The target was a bacterial DUF3310 domain-containing protein, with this sequence: MNDKNETTNPEYYRKWNIEPAVYIMENGLEFWRGNIIKYASRAGYKLYEGNDYFESEIKDLRKLIEYAEMRIEQIDFADNDGK

The starting binder was an antibody Fv, with these heavy and light variable domains: VH: QVQLQQSGAELVKPGASVKLSCKASGYTFTFFDMYWVKQRPGQGLEWIGEIDPNEGETNFNEKFKSKATLTVDKSSSTAYMQLSSLTSEDSAVYYCTRESLVQYWGQGTLVTVSA VL: DIQMTQSPASLSVSVGETVTITCRASENIDPRLAWYQQKQGKSPQLLVYAASNLADGVPSRFSGSGSGTQYSLKINSLQSEDFGSYYCQHLFRLPYTFGGGTKLEIK

In silico complex, binder last:
């Protein structure tokens, strides 16, 4: 993670034969599922200000984890929603 | 069909501010990043910055960080760029564009700063 | 910031000719280089991404090449619709700067 200028990766939206956002929209995926796929697909390919590509990858991985945890919390809340 | 419809031309005085809009239609606004480009008359293109409309997170060209503010309104699928403390150097056409495999650009908004 | 030096600034050519436009980066940007076409009075349009990949719908007479700091856009058998301005842009690190542009005019 220490060489900010070392990369062989193409632009994040050009990596895939099917652009992830098109896949998400055409399958009508839920907000939480769509964002997991969005951030997983661009992790390691999108640069964030002040970060190298490895730091930026971790940032996108943490974003998708947040969406997964949000869905788990929704399930836990619904499971505990009694009376 | 995807469209990016930008607001109309602006004629403004030095020192004023202007807010440009870019209304998106034909796709899910929050799934694509939006970036802005400046083109001065007779000059090339400058990348201003970008915004992830889902969470409002931005990246800027440092040159524009104190000049431009990027925001979105998810309910209207509209991206905004506010330019502050206008000078003649800010006279340009400003474009919004959706970052994707199939690129779409707005038609551009001419800003003229005139004393 | 990474400077992008594009040449020539303008070029006057005839339909059917082959044109090469070059772009030099002040540091290694491989392969994060894009080429754009802008016709008079229109928005820019993506032609090439990641140095050598054609964007969807771009005719095969266009090709991008290069690596490291040196990149080229080649237009074989120029057509009348190819006249306009061409720009390179690096996408290696912030800010994503453009080259100065090349105006391609009909002779």
């Amino acid at each position: 993670m220490n060489d900010k200028n070392e990369t062989t990766n193409p632009e994040y939206y050009r990596k895939w034969n099917i652009e992830p956002a098109v896949y998400i929209m055409e399958n009508g995926l839920e907000f939480w599922r769509g964002n997991i796929i969005k951030y997983a697909s661009r992790a390691g390919y999108k640069l964030y200000e002040g970060n190298d590509y490895f730091e930026s990858e971790i940032k996108d991985l943490r974003k998708l984890i947040e969406y997964a945890e949000m869905r788990i919390e929704q399930i836990d809340f619904a499971d505990n929603d009694g009376k | 069909q995807v469209q990016l419809q930008q607001s109309g031309a602006e004629l403004v005085k030095p020192g004023a501010s202007v807010k440009l809009s870019c209304k998106a239609s034909g796709y899910t606004f929050t799934f694509f990043d939006m970036y802005w480009v400046k083109q001065r008359p007779g000059q090339g293109l400058e990348w201003i910055g970008e915004i992830d409309p889902n969470e409002g997170e931005t990246n800027f060209n440092e040159k524009f960080k104190s000049k431009a503010t990027l925001t979105v309104d998810k309910s209207s699928s509209t991206a905004y760029m506010q330019l502050s403390s206008l000078t003649s150097e800010d006279s340009a056409v400003y474009y919004c564009t959706r970052e994707s495999l199939v690129q779409y650009w707005g038609q551009g908004t001419l800003v003229t700063v005139s004393a | 910031d990474i400077q992008m030096t594009q040449s020539p600034a303008s070029l006057s050519v005839s339909v059917g000719e082959t044109v090469t436009i070059t772009c030099r980066a002040s540091e290694n940007i491989d392969p994060r280089l894009a080429w754009y076409q802008q016709k008079q009075g229109k928005s820019p349009q993506l032609l090439v991404y990641a140095a050598s990949n054609l964007a969807d719908g771009v005719p095969s007479r266009f090709s991008g090449s290069g690596s490291g700091t040196q990149y080229s856009l080649k237009i074989n058998s120029l057509q009348s619709e190819d006249f306009g301005s061409y720009y390179c842009q690096h996408l290696f690190r912030l800010p994503y700067t453009f080259g100065g542009g090349t105006k391609l005019e009909i002779k």

Let's get to know the site. On the target, a long loop ran through E11, Y13, R14 and E19 into a helix bearing the nonpolar A21, I24 and M25. The site also included basic residues, K38, R42, K46, K59 and K63, interspersed with tyrosines.

I'll always call antibody residues heavy or light, and numbering is sequential along each chain. Every structure and binding outcome I describe was computed, and none was measured.

The starting antibody had no reliable bound pose, and the first design gave it heavy L101R and light R93L. Its affinity was estimated to be close to that of the start. Heavy R101 lay against target R14 and hydrogen-bonded to the backbone of W16 and N17, while light L93 touched target L47. These contacts brought no clear gain, so the start remained our working design, the one on which further mutations were made.

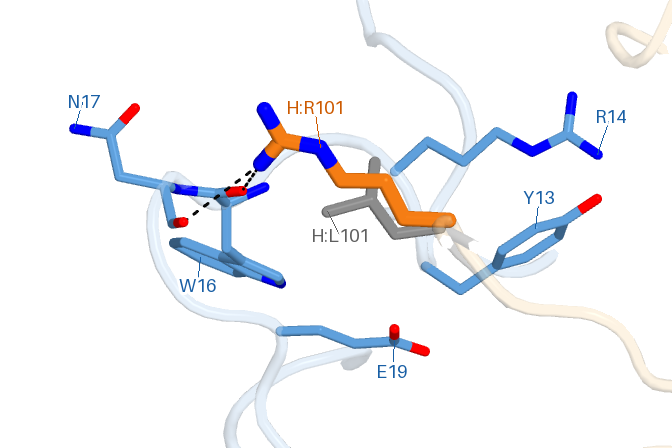
Here is heavy L101R near target R14, W16 and N17, with the old side chain gray, the new one orange and target residues blue. These views use one predicted model apiece and draw its polar contacts as dashes; the discussion ignores those that don't recur across predictions.

The second design combined heavy F32Y and light L91Y. With these present, the antibody's hold on the target was predicted to tighten greatly. Heavy Y32 hydrogen-bonded to target E19, a carboxylate well suited to the hydroxyl that tyrosine adds to phenylalanine. Light Y91 bonded to target Y53 through its own backbone, which says less about its side chain. The pair became the working design.

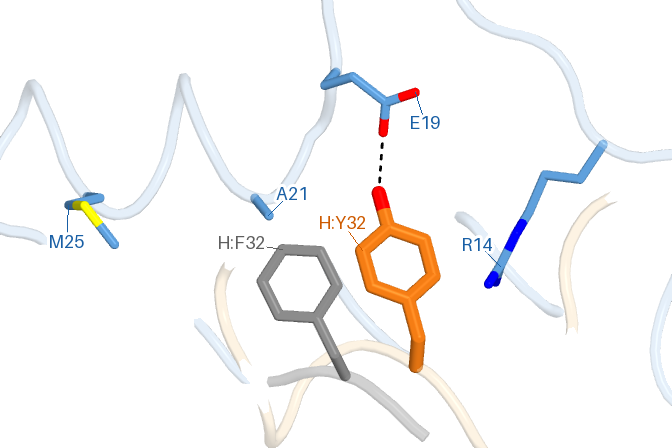
Heavy F32Y is shown with target R14, E19, A21 and M25.

Next came heavy L101E with the reversal light Y91L. The modelled complex was likely no different in strength from the working design's. Heavy E101 kept leucine's contact with target Y13 and added packing and a hydrogen bond at R14. Light L91 still made the backbone bond to target Y53, so that bond apparently needed no tyrosine. Neither mutation was kept.

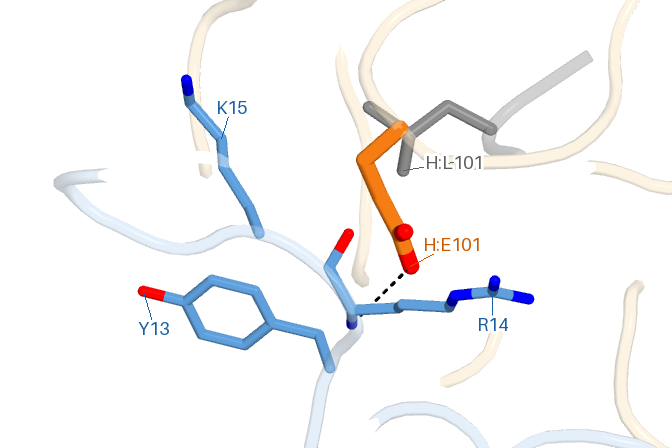
This is heavy L101E beside target Y13, R14 and K15.

The fourth design carried heavy F31S and light R32H, which together were predicted to disfavor binding. Heavy F31 had covered target P20, A21, I24 and K38, whereas the small serine reached only A21. Light H32 still touched target Y53, but lost arginine's hydrogen bond to it and traded target Y12 for T7. Either loss could have mattered, and both mutations were dropped.

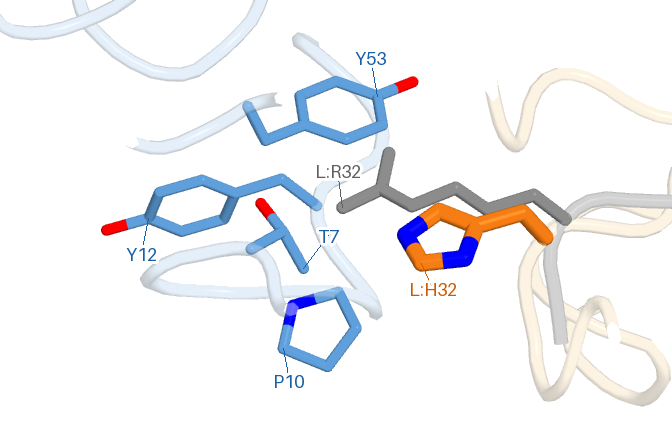
Light R32H appears with target T7, P10, Y12 and Y53.

Then we had heavy E55I with light Y49F. This variant's estimated affinity was far below the working design's. Heavy E55, in CDR-H2, had formed a salt bridge with target K63 and hydrogen bonds with Y39 and Y67. Isoleucine can do neither, and it only grazed them. Light F49, in the framework, still rested on target Y13, so I suspect the missing carboxylate. The working design stood.

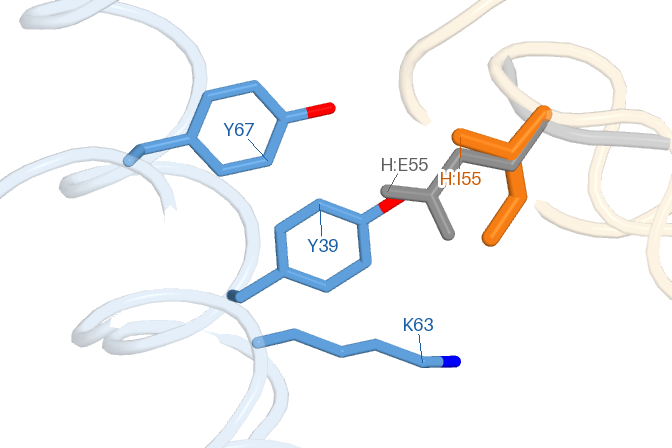
Here we see heavy E55I with target Y39, K63 and Y67.

The sixth design brought together heavy E55A, light Y49F and light A50L. With all three in place, the grip was expected to loosen sharply, and no dependable pose emerged. Alanine removed the same carboxylate, while leucine may have crowded the spot where light A50 had met target Y12. Without a pose, that is only inference. None of the three went forward.

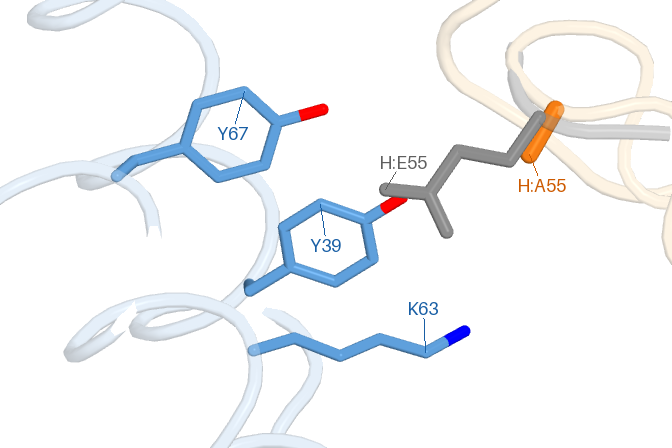
Heavy E55A is drawn alongside target Y39, K63 and Y67.

The seventh design paired heavy Y32F with heavy D52Y. The computed complex was likely far looser, and the antibody could not be placed with confidence. In the working design, heavy D52 formed salt bridges with target K38 and R42 and a hydrogen bond with Y39. A bulky, neutral ring would plausibly disrupt that network, while heavy F32 lacked the hydroxyl for target E19. Both mutations were discarded.

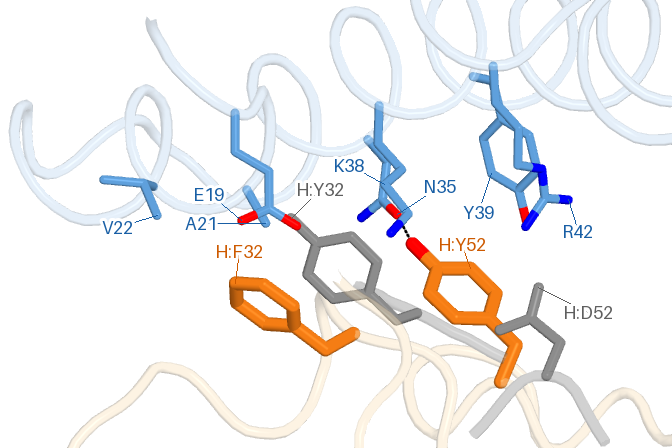
This view shows heavy D52Y and Y32F with target residues including E19, K38, Y39 and R42.

Heavy N59T and light R32E came next, and in the prediction they worked against binding. Heavy N59 had hydrogen-bonded to the backbone of target L47 and E49, while threonine merely touched E49. Light E32 lay against target P10, giving up arginine's contacts with Y12 and Y53. A new salt bridge from heavy E50 to target K46 apparently did not make up the difference, and the pair was set aside.

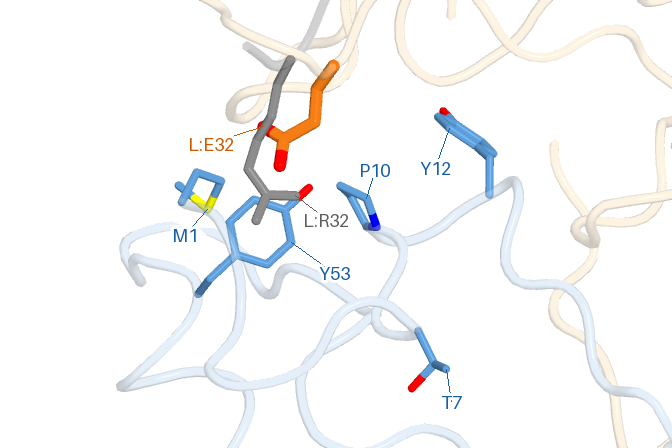
Here is light R32E among target T7, P10, Y12 and Y53.

The ninth design had heavy F31L, heavy L101R and light Y49F. Its affinity was estimated to be higher than the working design's. Heavy L31 kept target A21 and I24 and exchanged P20 and K38 for M25, an all-nonpolar set that suits leucine. Heavy R101 left target Y13 to hydrogen-bond with E19 and the backbone of W16 and N17. Light F49 made no lasting contact. Other contacts shifted too, including a new bond from light R32 to the backbone of target P10, so I can't credit any one mutation. All three entered the working design.

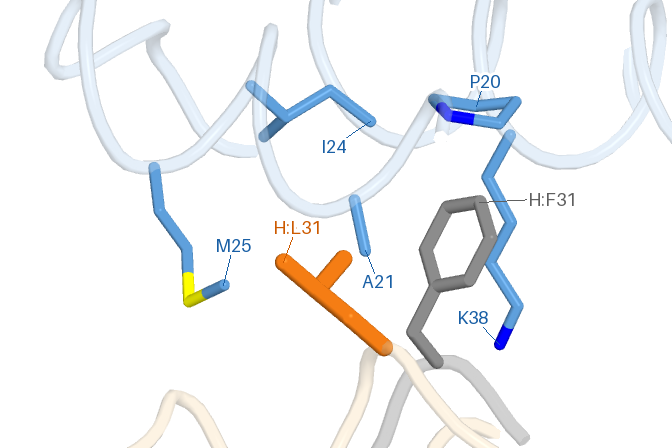
Heavy F31L is shown against target P20, A21, I24, M25 and K38.

The tenth design combined heavy D52Y with heavy E99D. Given these two, the hold was predicted to weaken greatly, and no trustworthy pose was found. Heavy D52's bridges to target K38 and R42 were again forfeited, and shortening heavy E99 may have strained its salt bridge with target R14. Both designs containing heavy D52Y fared badly, although neither tested it alone. We stayed with the working design.

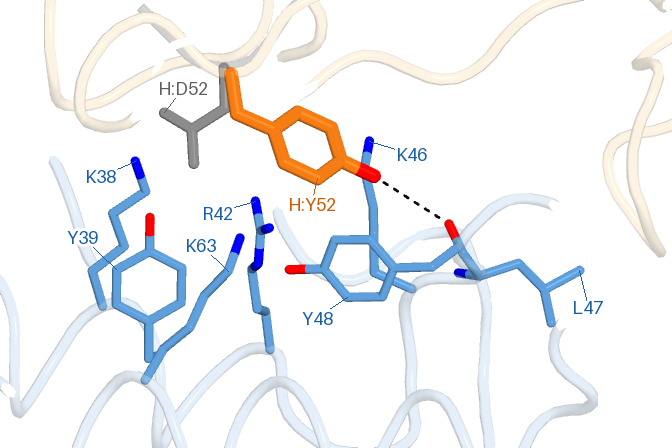
This is heavy D52Y with target residues including K38, Y39, R42 and K46.

Then came heavy Y35D and heavy S100G. The modelled complex was likely tighter than the working design's. Heavy S100, in CDR-H3, had only brushed target E19, whereas glycine made a backbone hydrogen bond to target K15. Perhaps its flexibility let the two loops fit together more closely. Heavy position 35 had no consistent target contact before or after, so contacts don't explain any part it played. Both mutations were carried forward.

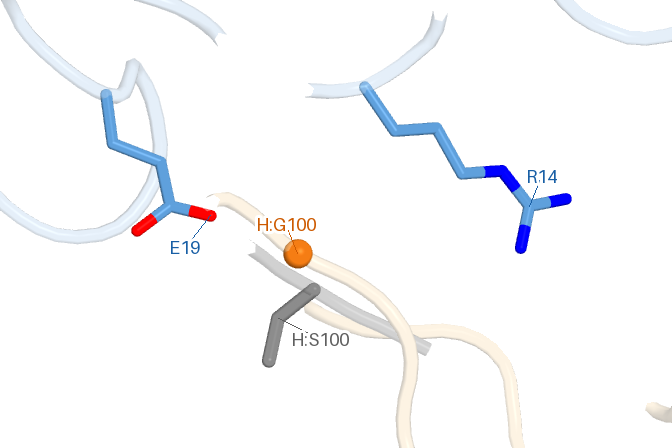
Heavy S100G appears beside target R14 and E19.

The twelfth design introduced heavy L31F, heavy R101S and light P31D, a set computed to disfavor binding. Heavy F31 regained its earlier contacts but left target M25, as did heavy T28. Heavy S101 still hydrogen-bonded to target R14 and E19, while light D31 lost proline's packing against target E11, whose like charge may have repelled it. Some contacts formed elsewhere, including a salt bridge from light D56 to target K15, so the cause remained unclear. The set was not kept.

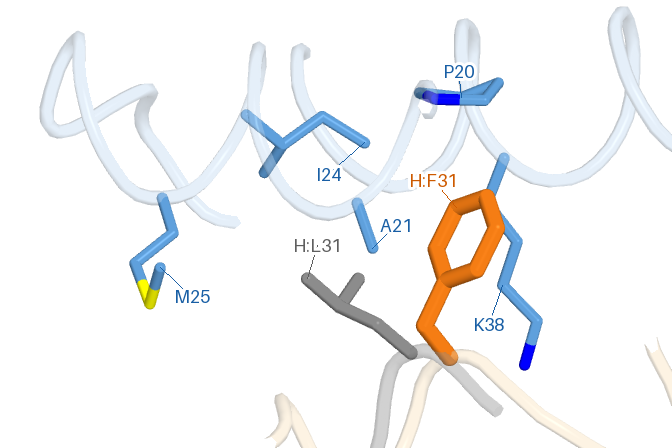
Here we see heavy L31F with target P20, A21, I24, M25 and K38.

The next design carried light F49Y and light Y91T. Its estimated affinity exceeded the working design's. Light Y91 had leaned on target Y13, while the smaller threonine packed against target E11 and hydrogen-bonded to it, as a short hydroxyl side chain readily can. The restored light Y49 touched target R14 in place of K15, and the backbone of heavy G100 now bonded to R14 as well. This became the working design.

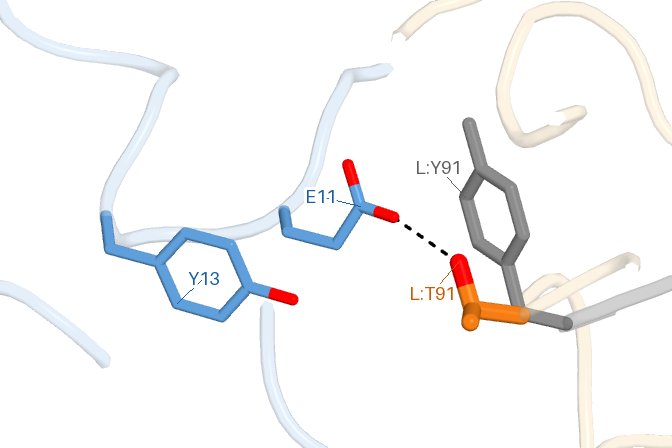
Light Y91T is drawn with target E11 and Y13.

The fourteenth design paired heavy G100L with light N28Y. With both present, the hold was expected to loosen a great deal. Heavy L100 lost glycine's backbone bond to target R14, and its neighbors suffered too: heavy E99 came off target Y13, and heavy R101 lost its bond to target N17. Light position 28 had no stable contact either way, so I infer that CDR-H3 could not accommodate the leucine. Neither mutation was retained.

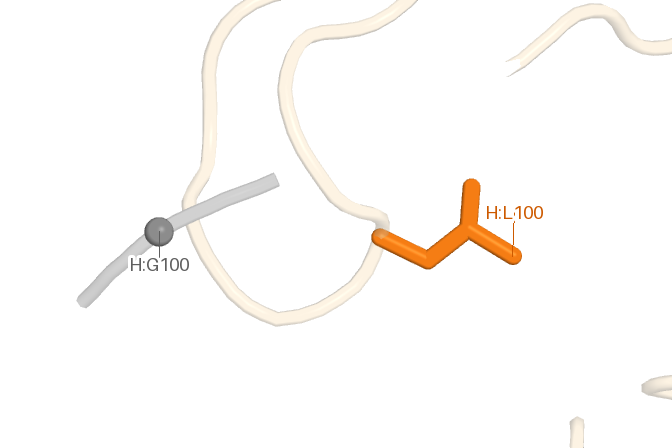
Heavy G100L is shown with the old binder laid onto the new pose, and no target residue near enough to draw.

Heavy T30I and light P31S followed. The predicted complex was likely about as tight as the working design's. Heavy I30 kept its backbone bond to target K38 and added packing against target F31, while light S31 lost proline's contacts with target T8 and N9. The gain and loss may have cancelled, or neither mattered much. The working design was unchanged.

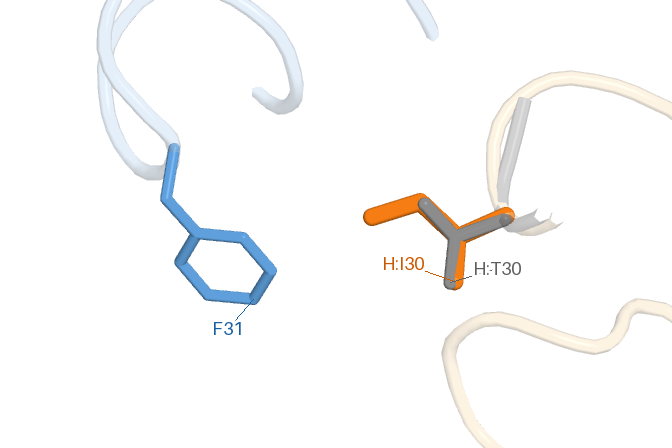
This is heavy T30I next to target F31.

So the best design overall was the thirteenth, with a confident modelled interface and far better predicted binding than the start. It carried heavy F31L, F32Y, Y35D, S100G and L101R, plus light L91T, and here is its sequence: VH: QVQLQQSGAELVKPGASVKLSCKASGYTFTLYDMDWVKQRPGQGLEWIGEIDPNEGETNFNEKFKSKATLTVDKSSSTAYMQLSSLTSEDSAVYYCTREGRVQYWGQGTLVTVSA VL: DIQMTQSPASLSVSVGETVTITCRASENIDPRLAWYQQKQGKSPQLLVYAASNLADGVPSRFSGSGSGTQYSLKINSLQSEDFGSYYCQHTFRLPYTFGGGTKLEIK

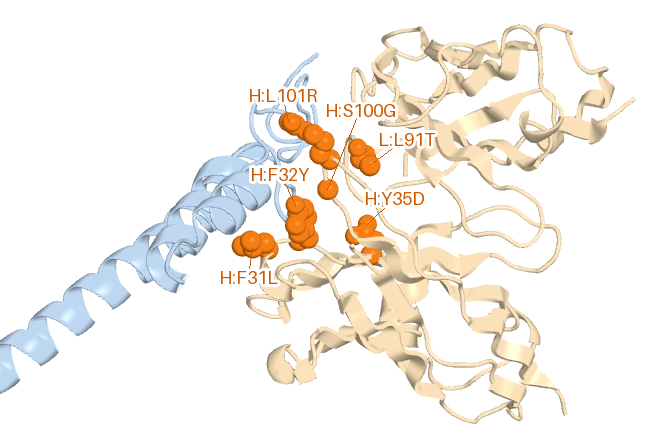
The whole final complex is shown with the target pale blue, the binder pale orange and the side chains that differ from the start as orange spheres.

What, then, did this target want? Mutations always came in groups, so the preferences at single positions are inferences. The predictions favored acidic side chains facing the target's basic patch: heavy D52 against target K38 and R42, and heavy E55 against target K63, supported by heavy D33, E50 and E57. They also favored leucine at heavy 31 on target A21, I24 and M25, and tyrosine at heavy 32 for target E19.

Along the target's loops, they favored a flexible glycine at heavy 100, a small hydrogen-bonding threonine at light 91, and side chains able to bond to exposed backbone, namely heavy N59, heavy R101 and light R32. Context seemed to matter, since heavy R101 appeared in both a neutral design and an improved one.

They argued against stripping the charge from heavy 52 or 55, putting bulk at heavy 100, shrinking heavy 31 to serine, or replacing light R32. And a new contact was no guarantee of progress, because several designs gained a salt bridge while their predicted binding fell.